The target was a DUF1566 domain-containing protein from the Burkholderia cepacia complex.

Target sequence: MTSITMEHVNEYVVDRVAIPLASRERVAGPVLKKDGTLDYYLIVLWEANILYHGAAKAYAASCGFRIPNRREGRVLRAAFPEIFGSVSYWLEDDCEEDPASAWCQRAYDGGQGIAPKNTNLRAVLVRRFEI

Starting binder sequence: GFVIDSIQLKPSKNEENLEEKAEKVLEELKKYPGIKTDIAIYKKGGKYKGQVFATIDADDNDKDLLEKQKELREIMKEVEKEMKEIEEQ

Modelled complex:
Amino acid sequence: MTSITMEHVNEYVVDRVAIPLASRERVAGPVLKKDGTLDYYLIVLWEANILYHGAAKAYAASCGFRIPNRREGRVLRAAFPEIFGSVSYWLEDDCEEDPASAWCQRAYDGGQGIAPKNTNLRAVLVRRFEI
Amino acid sequence: GFVIDSIQLKPSKNEENLEEKAEKVLEELKKYPGIKTDIAIYKKGGKYKGQVFATIDADDNDKDLLEKQKELREIMKEVEKEMKEIEEQ
Repeated sequence: MTSITMEHVNEYVVDRVAIPLASRERVAGPVLKKDGTLDYYLIVLWEANILYHGAAKAYAASCGFRIPNRREGRVLRAAFPEIFGSVSYWLEDDCEEDPASAWCQRAYDGGQGIAPKNTNLRAVLVRRFEI
Repeated sequence: GFVIDSIQLKPSKNEENLEEKAEKVLEELKKYPGIKTDIAIYKKGGKYKGQVFATIDADDNDKDLLEKQKELREIMKEVEKEMKEIEEQ
């Protein structure tokens, strides 16, 4: 007889967390560090605004929010695939090879691409909730 | 990956005017293979605003993205030039 014994000497603890939300805010999910521990919760506020890149960043900041970075864009797309329309939304990341362009998130296939910063795209607002 | 660019339509109180201009831009863009198009028209400040988006798919590397973006920008410039000539008639 050869058996594989799974020792129960480790556990991954998931703490219960109360996250205060304003109306129209939703939790997109946890964002983890490379070691698998919690970094923060991503909170989203959906907006219908269509703005160029700089205006989208400024508008988000005026509300106490940000536009998502590329990693957060992927989290949002995974969490809310049915809510997204066909219009791409801005990500805060500049294109390193062309600073006149920035990254954007395409909803229907989850792809990321670039657009000139003067393009008017959807502005989606996010904030972090840290423990 | 992909690259996207747009042509802004002149704001108007008449939504049908923007729709007509958008259709003309679409017709010009159809002359270029490999371009996917979309239109967004929305109301802001008592006027309708709109734009026509053009998208070209690209490989998932920065070199191809930048090459496709330059190609798309040139196409959009040519379409904008054609639209100006139509408006001046």

All structures and effects on binding described here were computed, so they are plausible estimates rather than measurements.

## Design 1: F2M and S6N

With F2M and S6N in its first strand, the binder ranked far worse than the starting design. F2 had rested against the target's C104, R106 and G111 through G113, with a backbone hydrogen bond to target I114, while S6 had only grazed target T119. The mutant could not be placed reliably on the target. Glycines leave a flat surface well suited to an aromatic ring, so losing F2 was the likelier cause, although the mutations were not tested separately.

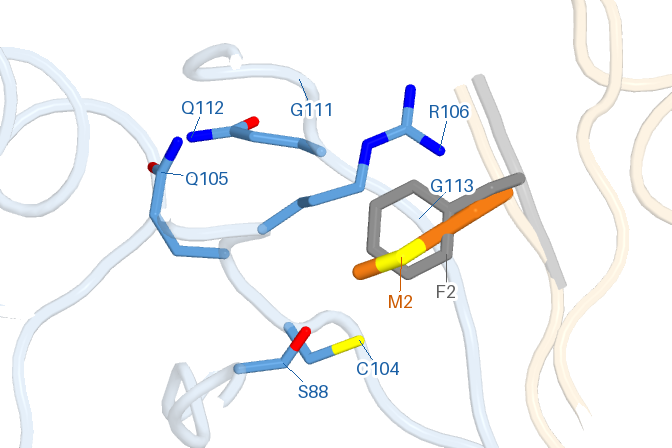
F2M beside target C104, R106 and G111 through G113, with the old side chain in gray, the new one in orange and target residues in blue. These views use one predicted model apiece and draw its polar contacts as dashes; the text goes by what most predictions agree on, which may be fewer bonds.

## Design 2: D5N

Predicted affinity rose with D5N. Both the old and new side chains in the first strand lay against the target's P116, and a neutral amide may be easier to shield from water there than a charged carboxylate. A salt bridge also appeared elsewhere, between binder R73 and target D98, though its link to the mutation was unclear. This became the best design so far.

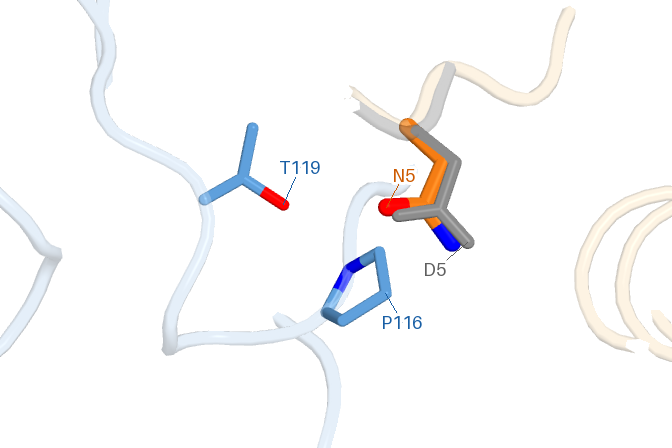
D5N with target P116 and T119.

## Design 3: G45D and E87L

G45D, in a loop, and E87L, in the second helix, together came out ahead of the best design so far in the prediction. Neither position touched the target consistently before or after, so the contacts did not explain the gain. Both mutations were carried forward.

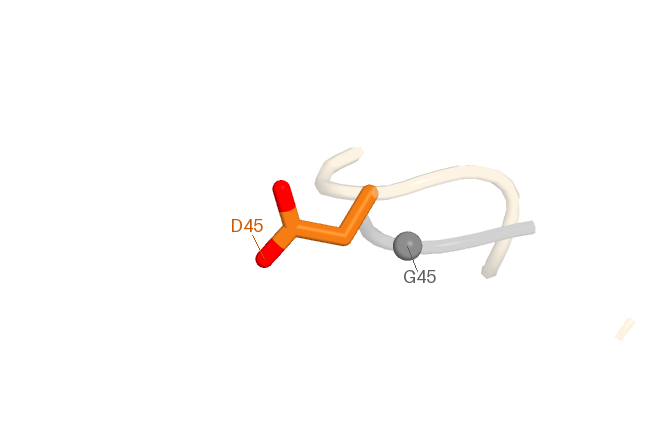
G45D, with no target residue near enough to be drawn.

## Design 4: I4E and Q8N

The first-strand pair I4E and Q8N made a poorer predicted binder than design 3. E4 preserved the backbone hydrogen bond to target I114, but traded the contact of I4 with target A115 for a hydrogen bond to target S88. Q8 had hydrogen-bonded to target N120, which the shorter N8 only brushed. The new polar contact may not have made up for those lost, and neither mutation was kept.

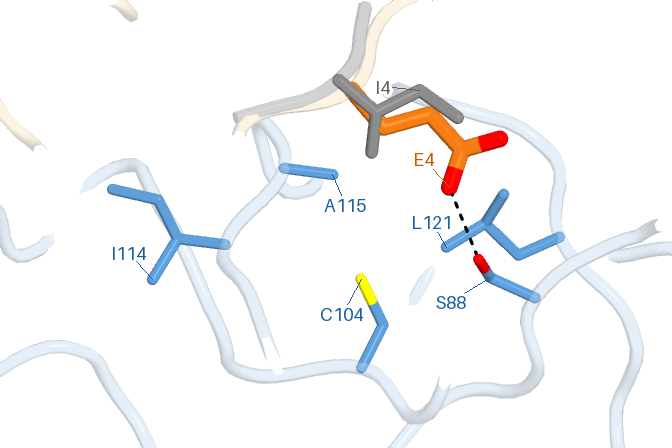
I4E among target S88, I114 and A115.

## Design 5: T55A

T55A, in the third strand, underperformed by a wide margin in silico. T55 had made only a faint contact with the target's R106, yet the mutant had no dependable binding position, a larger effect than that contact could explain. Threonine favors β-strands more than alanine does, so it may have been supporting the binder's own sheet. T55 was retained.

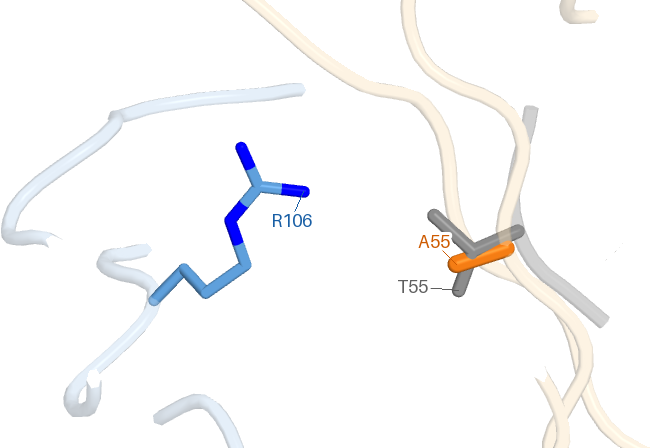
T55A near target R106.

## Design 6: I4Q and Q8N

Combining I4Q with Q8N lowered predicted affinity relative to design 3. Like E4 earlier, Q4 kept the backbone bond to target I114, gave up the contact with target A115 and hydrogen-bonded to target S88. This time N8 maintained the hydrogen bond to target N120. Neither a negative charge at binder position 4 nor the loss of that bond could therefore account for both this result and design 4. The pair was dropped.

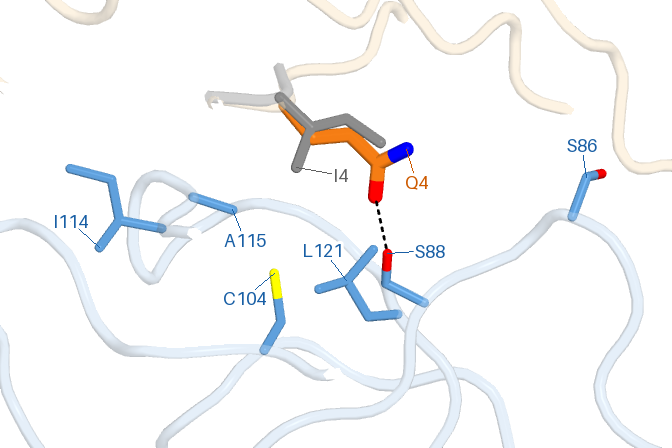
I4Q with target S88, I114 and A115.

## Design 7: D57T and L66T

The design carrying D57T and L66T fell far behind in the prediction and was discarded. D57, in the third strand, had formed a salt bridge with target R106, whereas the neutral T57 had no consistent partner. In the second helix, T66 still lay against target E97, as L66 had. The lost charge pairing was the clearest change, but threonine is also a poorer helix former than leucine and may have contributed.

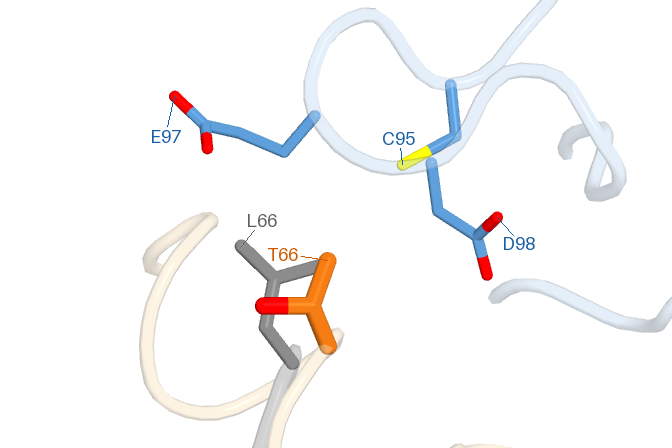
L66T next to target C95, E97 and D98.

## Design 8: K43E

K43E left predicted affinity essentially unchanged. Neither side chain at this second-strand position engaged the target consistently, which probably explained why a charge reversal was tolerated. Design 3 remained the best design so far.

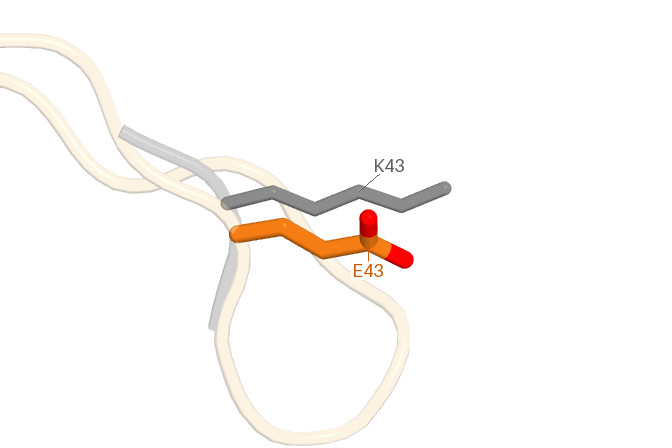
K43E, which has no target residue close enough to show.

## Design 9: I4K

The I4K mutant ranked about level with design 3 and was not adopted. K4 lost the contact with target A115 but preserved the backbone hydrogen bond to target I114. The A115 contact thus appeared dispensable, and its loss alone was unlikely to explain designs 4 and 6. Their shared Q8N mutation, or a poorer fit of glutamate and glutamine at binder position 4, remained possible causes.

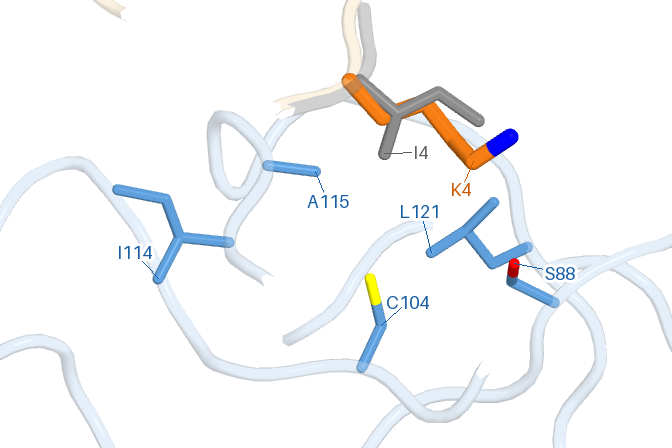
I4K alongside target S88, I114 and A115.

## Design 10: Q51I

Predicted affinity fell sharply with Q51I. In the third strand, Q51 had hydrogen-bonded to the backbone of target N120. Isoleucine cannot form that bond and instead leaned against target I50 and N120. The binder also shifted, separating its I4, N5 and L66 from target A115, P116 and E97, respectively. The branched, nonpolar side chain may have been accommodated only at the expense of the wider interface, and Q51 was kept.

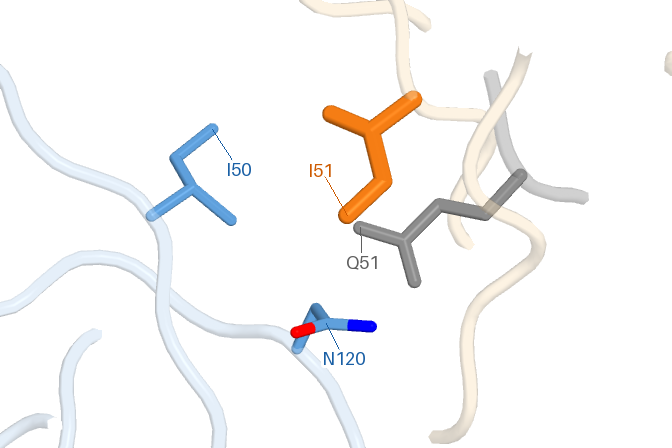
Q51I with target I50 and N120.

## Design 11: I4E and L65F

I4E together with L65F gave a much poorer predicted binder than design 3. E4 again exchanged the contact with target A115 for a hydrogen bond to target S88, with its backbone bond intact. In the second helix, L65 had rested on target W103, and the larger F65 reached target I114 as well. The ring may have crowded this hydrophobic patch, but its effect could not be separated from that of E4. Neither was retained.

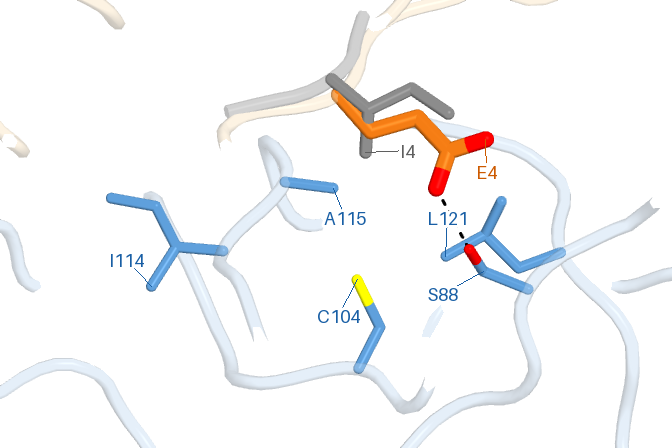
I4E near target S88, C104, I114 and A115.

## Design 12: Q8M and Y42L

Q8M and Y42L jointly ranked far worse and were set aside. Methionine could not reproduce the hydrogen bond from Q8 to target N120 and made only glancing contact there. In the second strand, L42 still met target I50, but without the broad ring of Y42. Either the lost polar interaction or the smaller side chain could have been responsible.

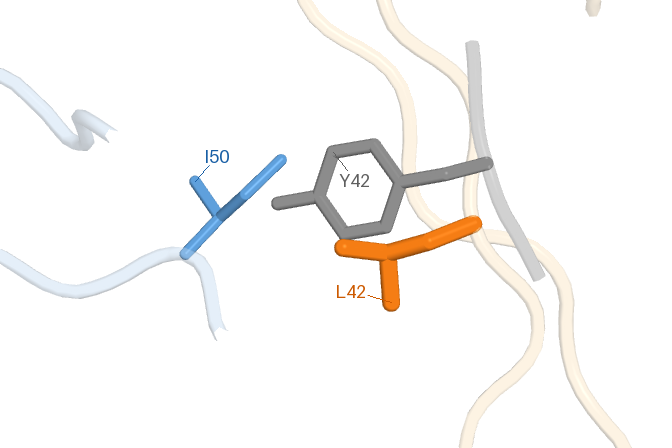
Y42L against target I50.

## Design 13: K44E

K44E came out roughly even with design 3 in the prediction. K44, in the second strand, had only skimmed the target's N49, I50 and L51, and E44 made no lasting contact. Those peripheral contacts seemed to contribute little, and the best design so far was unchanged.

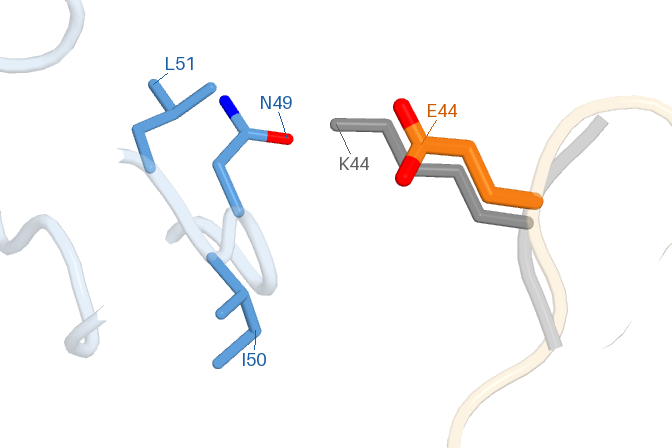
K44E near target N49, I50 and L51.

## Design 14: F2Y and V3W

With F2Y and V3W, the binder underperformed design 3 severely in silico. F2 had covered the target surface around C104, R106 and G113, and V3 had lain against target I114, but no trustworthy arrangement emerged for the mutant. Both mutations added bulk where the binder's first strand paired closely with a target strand, which may have obstructed that pairing. Neither was carried forward.

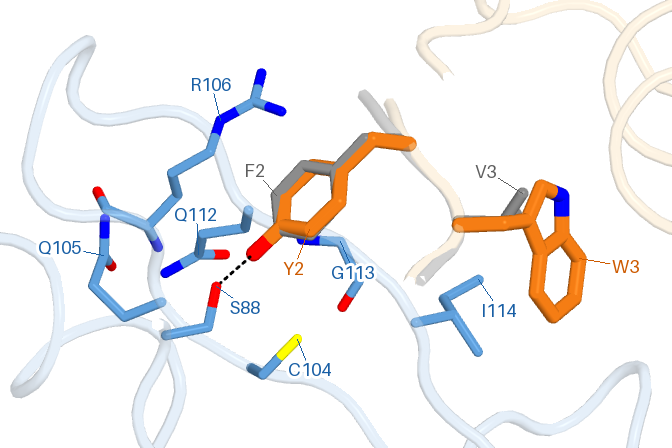
F2Y and V3W with target C104, R106, G113 and I114.

## Design 15: V3F and Q51M

The combination of V3F and Q51M ranked far below design 3 and was rejected. V3 had contacted target I114, and Q51 had bonded to the backbone of target N120. The mutant's placement was too uncertain to assign new contacts. An aromatic ring at binder position 3 and a nonpolar residue at position 51 had each featured in an earlier large drop, so either could have mattered.

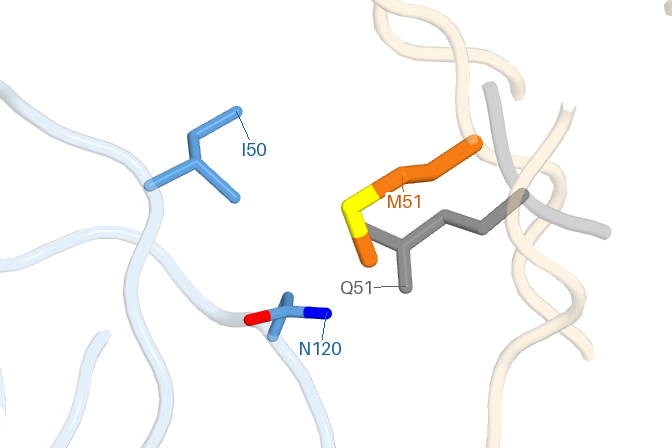
Q51M beside target I50 and N120.

## Design 16: F2G and I4M

F2G and I4M caused a steep fall in predicted affinity and were not kept. Both original residues had made backbone hydrogen bonds with target I114, and the mutant had no well-defined position on the target. Glycine removed the ring that had covered target C104, R106 and their neighbors, and probably loosened the strand. Since binder position 4 had tolerated lysine, F2G was the more plausible cause.

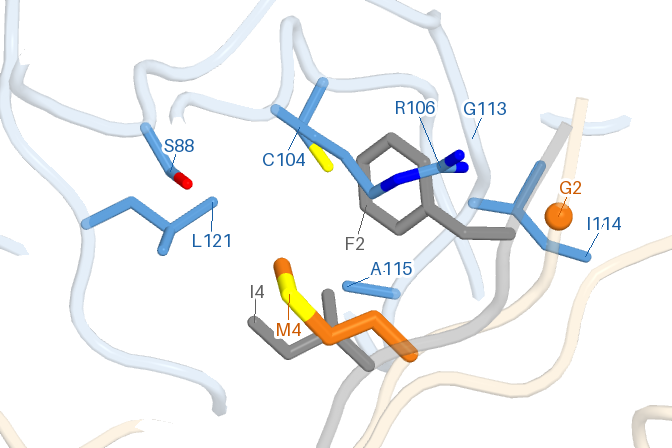
F2G and I4M with target C104, R106, G113, I114 and A115.

## Design 17: A40L and F53Y

A40L and F53Y together outperformed design 3 in silico. In the second strand, A40 had made no consistent contact, whereas the longer L40 reached the hydrophobic target residues I50 and V87. In the third strand, Y53 kept the contact of F53 with target L121, added contacts with target V87 and N120, and hydrogen-bonded to the N120 backbone. Binder Q51 lost its own bond to that backbone, suggesting that the tyrosine hydroxyl had taken over its role. Either mutation or both could have produced the gain, and this became the best design so far.

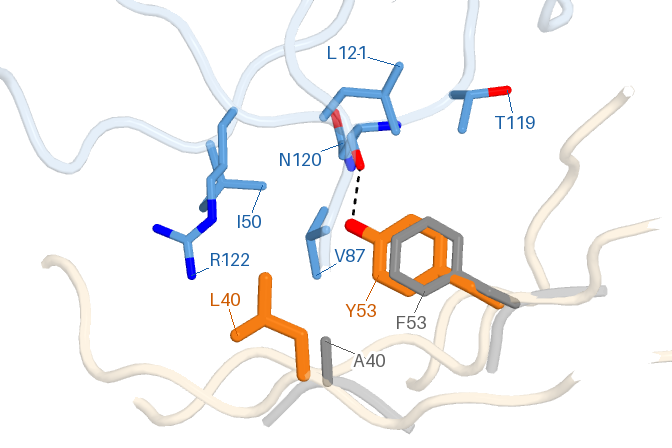
F53Y and A40L among target I50, V87, N120 and L121.

## Design 18: D38L and K44Q

The second-strand mutations D38L and K44Q yielded a poorer predicted binder than design 17, in a different pose. D38 had hydrogen-bonded to target S86, while L38 only grazed target E11, V13, P30 and Y41. K44 had brushed target L51, whereas Q44 lay against target L21 and bonded to the backbone of target A22 and E25. Because K44E had been tolerated, losing the polar contact of D38 was the likelier reason for the move. Neither mutation was kept.

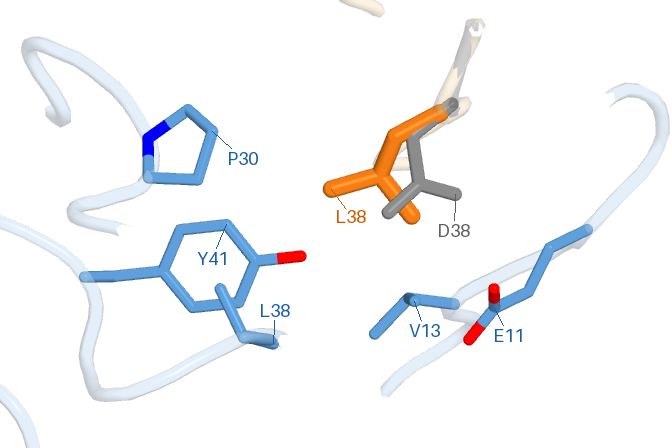
D38L, with the old binder laid onto the new pose, near target E11, V13, P30 and Y41.

## The final design and the target's preferences

Design 17 was the best overall. It carried D5N, A40L, G45D, F53Y and E87L, had a confidently modelled interface, and ranked far better than the starting design.

Final binder sequence: GFVINSIQLKPSKNEENLEEKAEKVLEELKKYPGIKTDILIYKKDGKYKGQVYATIDADDNDKDLLEKQKELREIMKEVEKEMKEILEQ

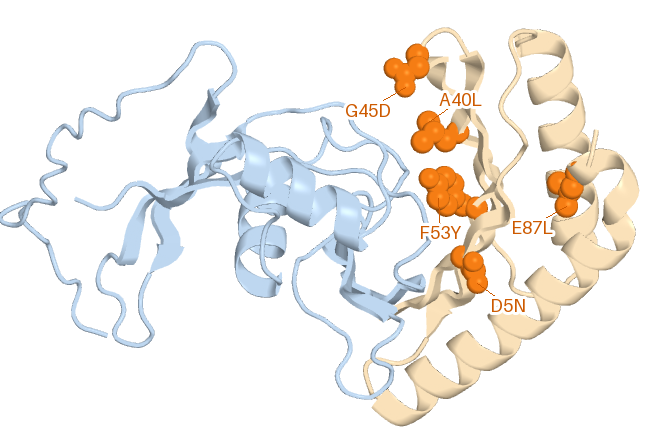
The whole final complex, with the target in pale blue, the binder in pale orange and the side chains that differ from the start as orange spheres.

The predictions favored a binder whose first strand paired with target I114 through the backbones of positions 2 and 4. The preferred side chains there were phenylalanine at 2 over the target's glycine-rich surface, a compact valine at 3 and a neutral asparagine at 5 against target P116. Position 4 accepted isoleucine or lysine.

Elsewhere, the favored binder placed hydrophobic L40 and Y42 against target I50, and L65 against target W103. Y53 offered both a ring for target V87 and L121 and a hydrogen bond to the N120 backbone. Binder Q8, D38, D57 and Q69 supplied polar partners for target N120, S86, R106 and S101, respectively, although none was tested alone. Charge reversals at binder positions 43 and 44 made little difference.

The predictions argued most directly against Q51I and T55A. With less certainty, because the mutations came in pairs, they also disfavored replacing F2, placing an aromatic ring at 3 or 65, and giving up the polar contacts of Q8, D38 or D57.